Minibinder variants against a bacterial cytokinin riboside 5'-monophosphate phosphoribohydrolase

The target is a bacterial cytokinin riboside 5'-monophosphate phosphoribohydrolase.

Target sequence: MRPPRAYENPEFMYSEHARSLRILAEYYYPLHRFDELGVTDTVVFFGSARIPAPEKRQKPNPHSRINEFDTFYDAAREVSRRLTSWNLETAVPKGRSFLVCTGGGPGIMEASNRGAYDAGGQSIGLNIELPKEQFPNPFISDELNFDFHYFFTRKFWFLYYARALIAFPGGYGTLDELFETLTLQQTMNIRNRVPVFLYGKRFWERLIDFDFLVEYGLISPQDRDLFQTVDTVQEAMDAMIPVLEKQL

Starting binder sequence: SERERRNRRLVKRLARAQRRMGIKADEETERIAERILKRHPDLAVILMTAAAASPERAAVLLVFLIEVKGNE

This is the structural model for those sequences.
């Protein structure tokens, strides 16, 4: 019986000695797919995993007001749809490819991948197998659906091709991703910063008083300008598209 | 050690690439990176492999390694 090549041997590939090979695989496999499919740029969508698709909406729960956020699913879906249409009609003919990219889970992430699907475009899911309630949504393009074990390779692929980020309302996971991005942007040259958009002025203004942080010197006035807030699909498109077009 | 010298050269090379890309990379950042690579020799291999293909991608990858591993 012919012995397997080392990289075809699952016992070896999942061993301690192959850890660096598994990490490199998480680095190179998305790169391979992106090169193969001509993906050059991404637009990252963050948001709650709990805001349900229209077909899964239930009666209002007297102990939860999450149903008041149902329209954010629809908004994320429509922003993604219009962005994807713009990509296909404007960016692709000029040799670029701006794809919607999410963490691959349900809720706003699903809505975002779904909007790209609605427009006939591809989209990316960067999933993680940690014990969280994230599962791949069905609207991620099959060849761009990645599952990570290592946080830093996933973080790398979230941001390396990112040309804009939009965050919809969400909980700790959304805030974690948002503030990780803002913290990273503080260390970057102003010209290399990725534009950040916060969708839903009432949610963000009620949740976080950013001016309070500036007032007490906990962040600089320039740090306050790392993001802008938008409140409608049209407003989001009017803010995002010009930024992306400058990169063409 | 030879490993430590190799790691230091790699970190200086990638820090220069970070600075060319407009990413802040000071001496403290370099010391943190060297500490990470000493504690995690497999991450040094990963960075060397990535840098061979693209110093720019490796420089960005180092940013995220420092963020995730910098306080271990």
């Amino acid at each position: 019986m012919r012995p397997p090549r080392a990289y075809e041997n699952p016992e070896f590939m999942y061993s301690e000695h192959a850890r660096s090979l598994r990490i490199l695989a998480e680095y190179y496999y998305p790169l391979h797919r992106f090169d193969e499919l001509g993906v050059t740029d991404t637009v990252v969508f963050f948001g709650s995993a709990r805001i349900p698709a229209p077909e899964k909406r239930q009666k209002p729960n007297p102990h939860s007001r999450i149903n008041e956020f149902d329209t954010f699913y629809d908004a994320a879906r429509e922003v993604s749809r219009r962005l994807t249409s713009w990509n296909l009609e404007t960016a692709v003919p000029k040799g670029r490819s701006f794809l919607v990219c999410t963490g691959g889970g349900p809720g706003i992430m699903e809505a975002s991948n779904r909007g790209a699907y609605d427009a006939g475009g591809q989209s990316i899911g960067l999933n993680i197998e940690l014990p969280k309630e994230q599962f791949p949504n069905p609207f991620i393009s099959d060849e761009l659906n990645f599952d990570f074990h290592y946080f830093f390779t996933r973080k790398f692929w979230f941001l390396y091709y990112a040309r804009a980020l939009i965050a919809f309302p969400g909980g700790y996971g959304t805030l974690d991703e948002l503030f990780e991005t803002l913290t990273l942007q503080q260390t970057m040259n102003i010209r290399n910063r990725v534009p950040v958009f916060l969708y839903g002025k009432r949610f963000w203004e009620r949740l976080i008083d950013f001016d309070f942080l500036v007032e007490y010197g906990l962040i600089s006035p320039q740090d306050r300008d790392l993001f802008q807030t938008v409140d409608t699909v049209q407003e989001a498109m009017d803010a995002m598209i010009p930024v992306l077009e400058k990169q063409l | 050690s030879e490993r430590e010298r190799r790691n230091r050269r790699l970190v200086k090379r990638l820090a220069r690439a970070q600075r060319r890309m407009g990413i802040k990379a000071d001496e403290e950042t370099e010391r943190i990176a060297e500490r990470i690579l000493k504690r995690h020799p497999d991450l040094a291999v990963i960075l060397m492999t990535a840098a061979a293909a693209s110093p720019e991608r490796a420089a960005v990858l180092l940013v995220f390694l420092i963020e995730v591993k910098g306080n271990e």

All structures and effects on binding described here come from calculation, and none has been measured.

1. V60->F, in binder helix 4, is predicted to improve binding. Valine contacts target F156 and Y160, and phenylalanine keeps both while reaching L159 and L184. The larger side chain probably covers this hydrophobic patch more fully. Elsewhere, binder I23 meets target M188, while binder T49 and V68 lose their packing against target Y28 and F152, respectively. This variant becomes the working design.

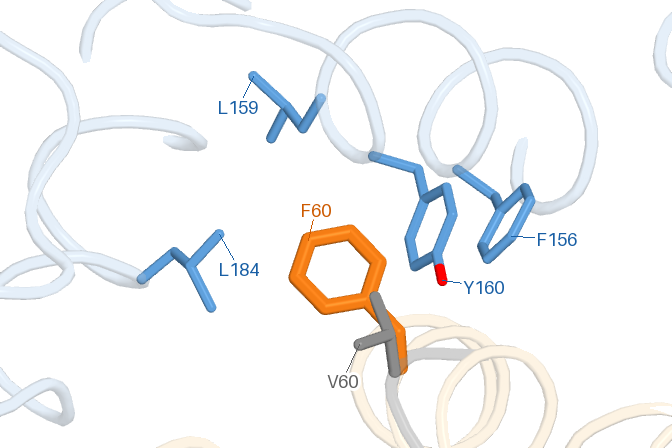
V60->F, with the old side chain in gray, the new one in orange and target F156, L159, Y160 and L184 in blue. Here and below, any dashes link polar atoms that lie close in one sampled model; a bond that most other predictions lack is treated as absent in the text.

2. A50->I, in binder helix 3, scores far above the working design. Alanine touches only target Y27, whereas isoleucine spans L24 and Y27, plausibly filling nonpolar space that a methyl group leaves open. Binder R57 also moves its hydrogen bond from target Y27 to Y161 and loses contact with target L31. The mutation is kept.

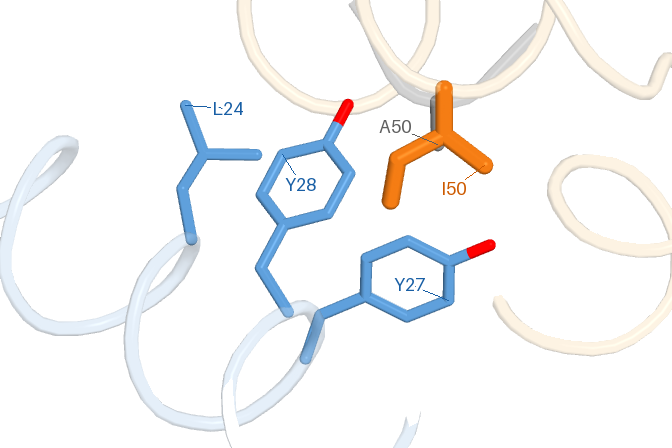
A50->I beside target L24, Y27 and Y28.

3. L61->I, in binder helix 4, is computed to be unfavorable. Isoleucine retains leucine's contacts with target F152 and F156 and adds one with Y27, so the contacts do not explain the loss. Branching next to the backbone may fit this site less well, and the working design keeps L61.

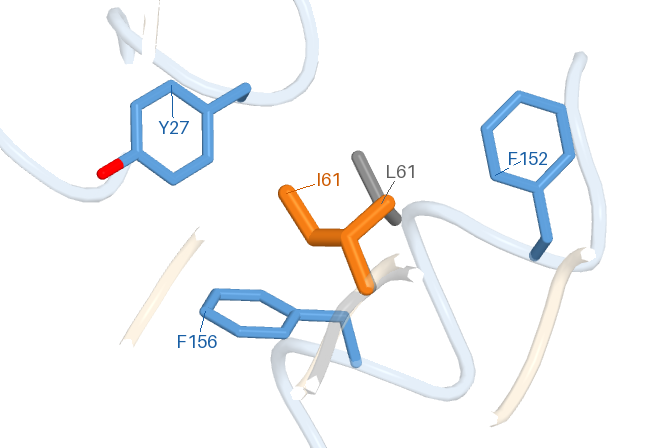
L61->I with target Y27, F152 and F156.

4. F60->T is strongly disfavored by the calculation. Threonine still meets target F156 and Y160 but gives up the contact with L159. It resembles the original valine in size and carries a polar hydroxyl. Together with round 1, this suggests that the site rewards a large hydrophobic side chain. Binder F60 stays.

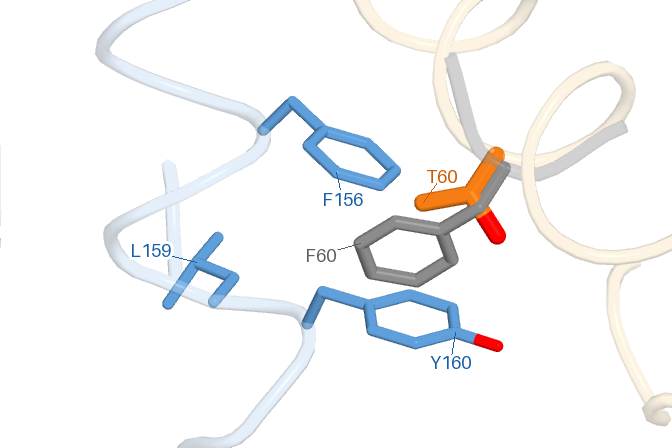
F60->T against target F156, L159 and Y160.

5. I50->E is predicted to impair binding greatly. Glutamate lies against target Y27 and Y28 and hydrogen-bonds to both, but the contact with target L24 disappears, as does the bond from binder R57 to target Y161. The new bonds apparently cannot repay the lost nonpolar packing and the cost of partly burying a charge. The binder retains I50.

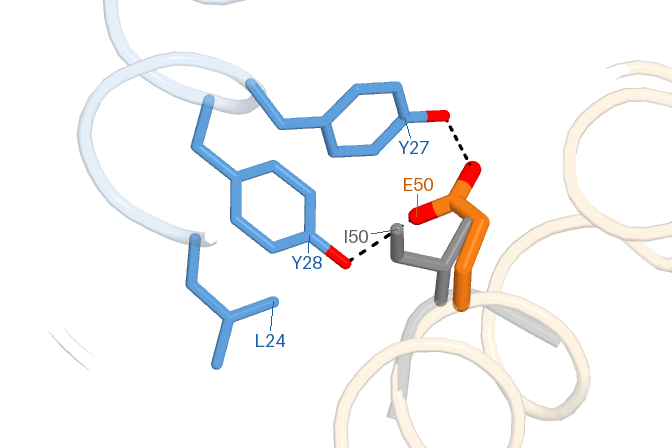
I50->E near target L24, Y27 and Y28.

6. K24->T, in a binder loop, scores about level with the working design. Either residue rests against target T187 and shares a backbone-to-backbone hydrogen bond with it, and threonine adds a bond from its side chain to that backbone. An interaction made mainly through the main chain could explain the indifference to the side chain. The mutation is not adopted.

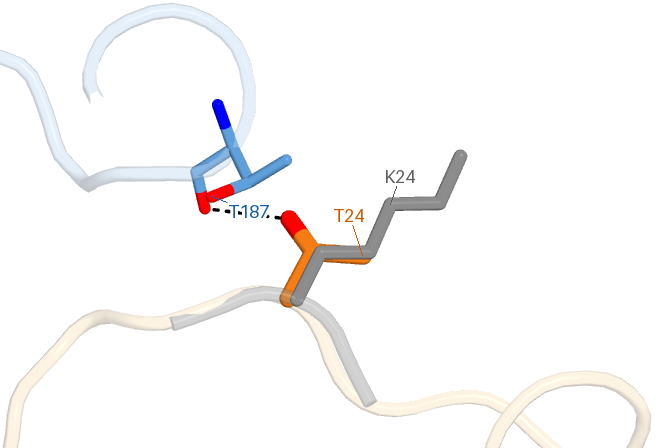
K24->T next to target T187.

7. L65->I, in binder helix 4, is favored by the calculation. Both isomers contact target F152, and the new contacts arise nearby: binder E67 now touches target K155, and binder V68 touches target F152 and K155. The altered shape may let this end of the helix settle more closely. The same exchange is unfavorable at binder position 61, so its value depends on the surroundings. I65 is carried forward.

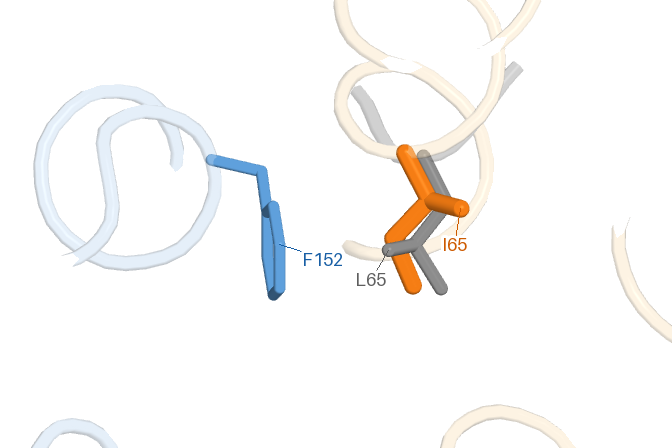
L65->I alongside target F152.

8. L43->D, in binder helix 3, scores far below the working design. Leucine lies against target F152, but the aspartate variant cannot be placed reliably on the target, so its contacts are unknown. A short, charged side chain is presumably a poor partner for that aromatic ring, and aspartate may also destabilize the helix. The binder keeps L43.

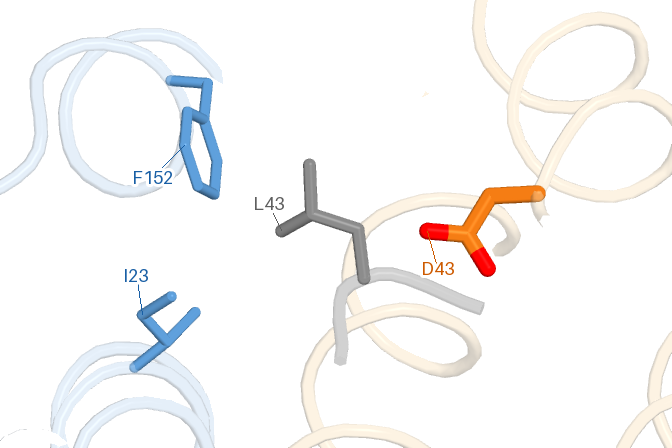
L43->D, with the variant superimposed on the earlier design's pose, near target I23 and F152.

9. A53->E in binder helix 3 and K69->Y in helix 4 are together superior by the score. Where alanine has no consistent partner, glutamate leans on target Y28 and hydrogen-bonds to it. Tyrosine removes a positive charge from the vicinity of target R19 and contacts target F152, while binder V68 loses touch with target K155. Either mutation could supply the gain, and neither is tested alone. Both enter the working design.

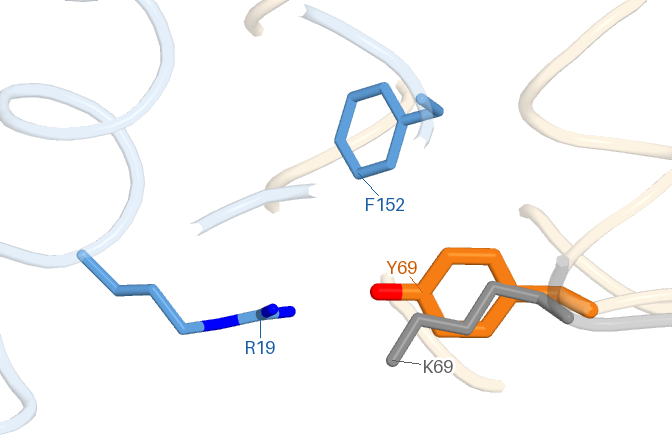
K69->Y with target R19 and F152.

10. E67->V, in binder helix 4, is computed to be roughly neutral. Glutamate forms a salt bridge with target K155 but also sits near the negative charge of target E180. Valine only grazes E180. Removing an attraction and a repulsion together may leave little net effect, and the working design retains E67.

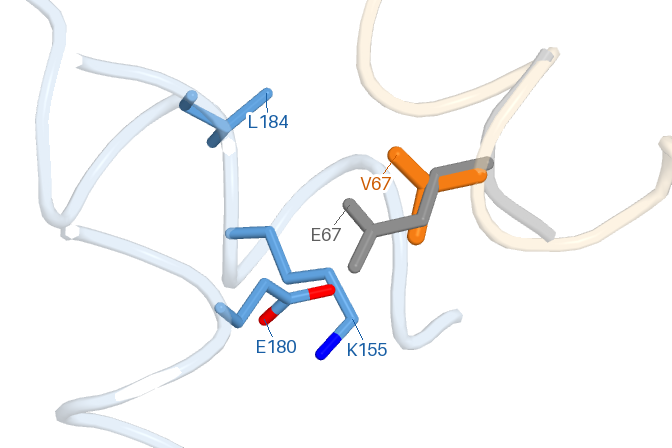
E67->V among target K155, E180 and L184.

11. I46->V, in binder helix 3, is computed to be favorable. Valine preserves the contacts with target S20, I23 and L24. In addition, binder D42 now rests against target R19 and S20, and binder V45 against target S20. The smaller side chain seems to let the two helices approach more closely, bringing its neighbors into contact. V46 is kept.

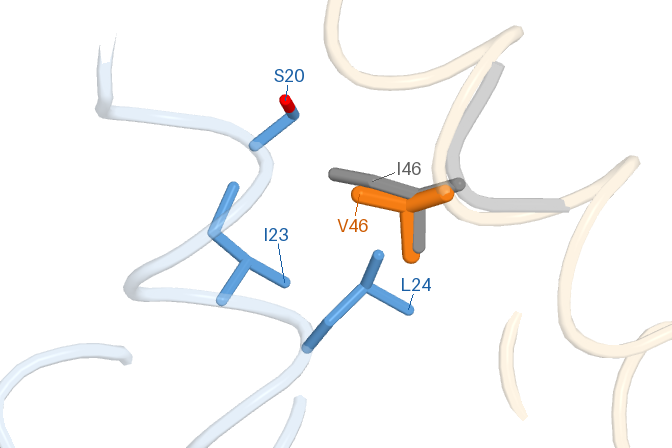
I46->V facing target S20, I23 and L24.

12. D42->P, in binder helix 3, leaves predicted binding about unchanged. Proline maintains contact with target R19 and S20 but cannot form aspartate's salt bridge to R19. That bridge may contribute little, as is common for charge pairs exposed to water, or proline's rigidity may offset its loss. D42 remains in the binder.

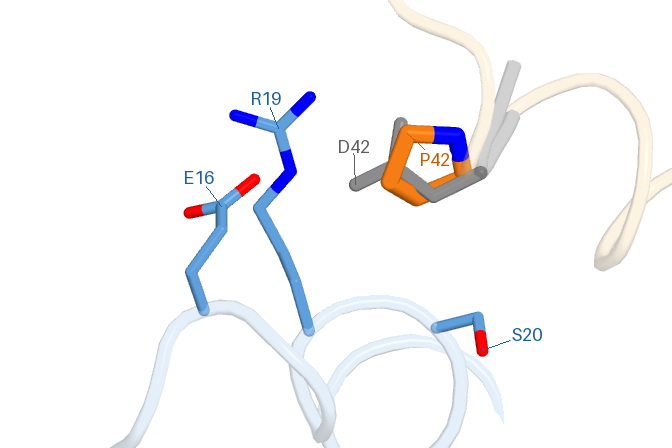
D42->P near target E16, R19 and S20.

13. I50->Y combined with E67->Y is far inferior by the score. The binder adopts a different pose, in which Y50 meets target Y28 instead of L24 and Y27. Binder Y67 gives up the salt bridge, contacts target F152, K155, F156, L159 and Y160, and hydrogen-bonds to target E180. Extensive contact by one residue evidently need not improve the whole interface. One or both rings may be too bulky for the earlier pose, but their effects cannot be separated. Neither is kept.

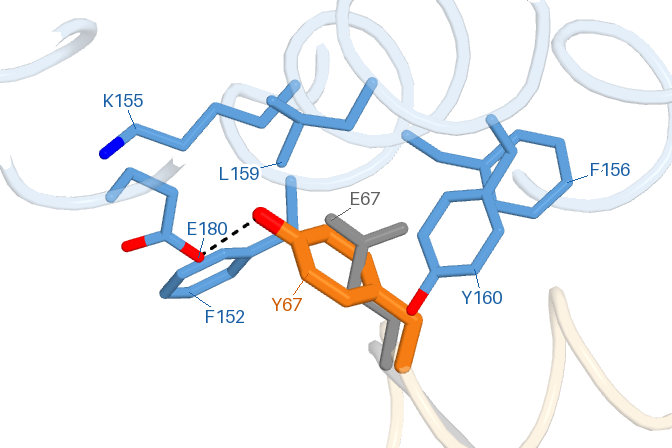
E67->Y, with the old binder superimposed on the new pose, among target F152, K155, F156, L159, Y160 and E180.

14. I50->A, paired with R57->I in binder helix 4, is predicted to impair binding severely. Alanine no longer holds contact with target L24 or Y27. Binder I57 touches target Y27, F156 and Y160 as arginine does, but lacks the hydrogen bond to Y161. Round 2 suggests that the return to alanine accounts for at least part of the loss, while the cost of replacing arginine is unresolved. Both mutations are dropped.

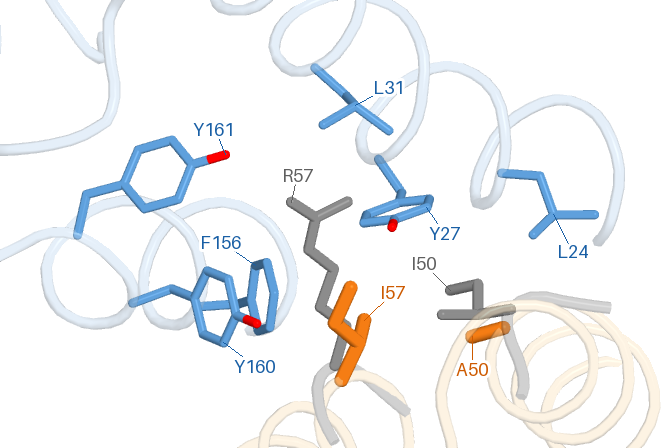
R57->I and I50->A with target L24, Y27, L31, F156, Y160 and Y161.

15. V68->L, in binder helix 4, is neither favored nor disfavored by the calculation. Leucine turns a marginal contact with target F152 into a fuller one, but the salt bridge between binder E67 and target K155 is lost. The two changes may cancel, and V68 stays.

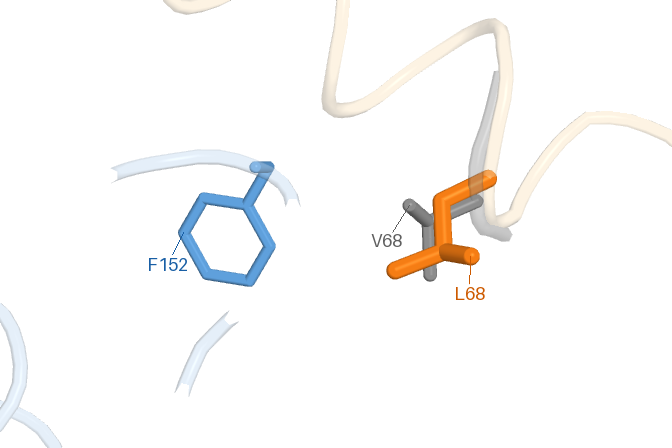
V68->L beside target F152.

The best design overall is the working design from round 11, which carries I46->V, A50->I, A53->E, V60->F, L65->I and K69->Y. It scores far above the starting binder, and its interface is predicted with confidence.

Final binder sequence: SERERRNRRLVKRLARAQRRMGIKADEETERIAERILKRHPDLAVVLMTIAAESPERAAFLLVFIIEVYGNE

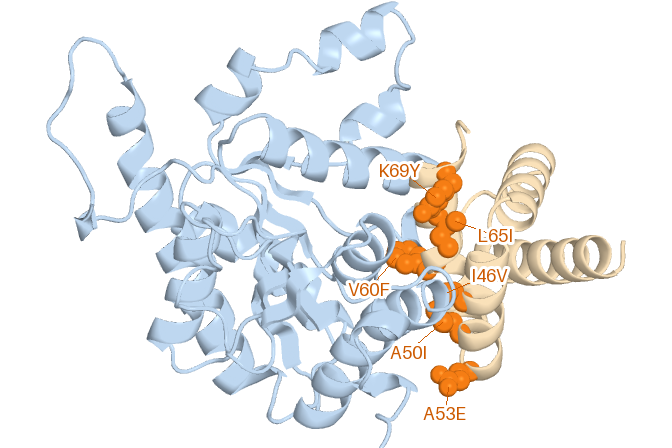
The final complex, with the target in pale blue, the binder in pale orange and the side chains that differ from the start as orange spheres.

For this target, the predictions favor a closely fitted hydrophobic face on binder helices 3 and 4. Binder position 60 does best with a large aromatic ring against target F156, L159 and Y160, and position 50 with a medium-sized aliphatic side chain across target L24 and Y27. Around target F152, the calculation prefers leucine at binder positions 43 and 61 and isoleucine at 65. At binder position 46, facing target S20, I23 and L24, it prefers the smaller valine to isoleucine.

Binder E53 and Y69 are favored as a pair, and in the final model they hydrogen-bond to target Y28 and R19, respectively. Binder F64 and R57 also make broad contact, although the former is never varied and the latter never alone. The backbone of binder residues 21, 22 and 24 bonds to target N192, N189 and T187, and the single mutations tried at binder positions 24, 42, 67 and 68 make little computed difference. The predictions argue against acidic residues at binder positions 43 and 50, small side chains at 50 and 60, isoleucine at 61, and tyrosines at 50 and 67 together.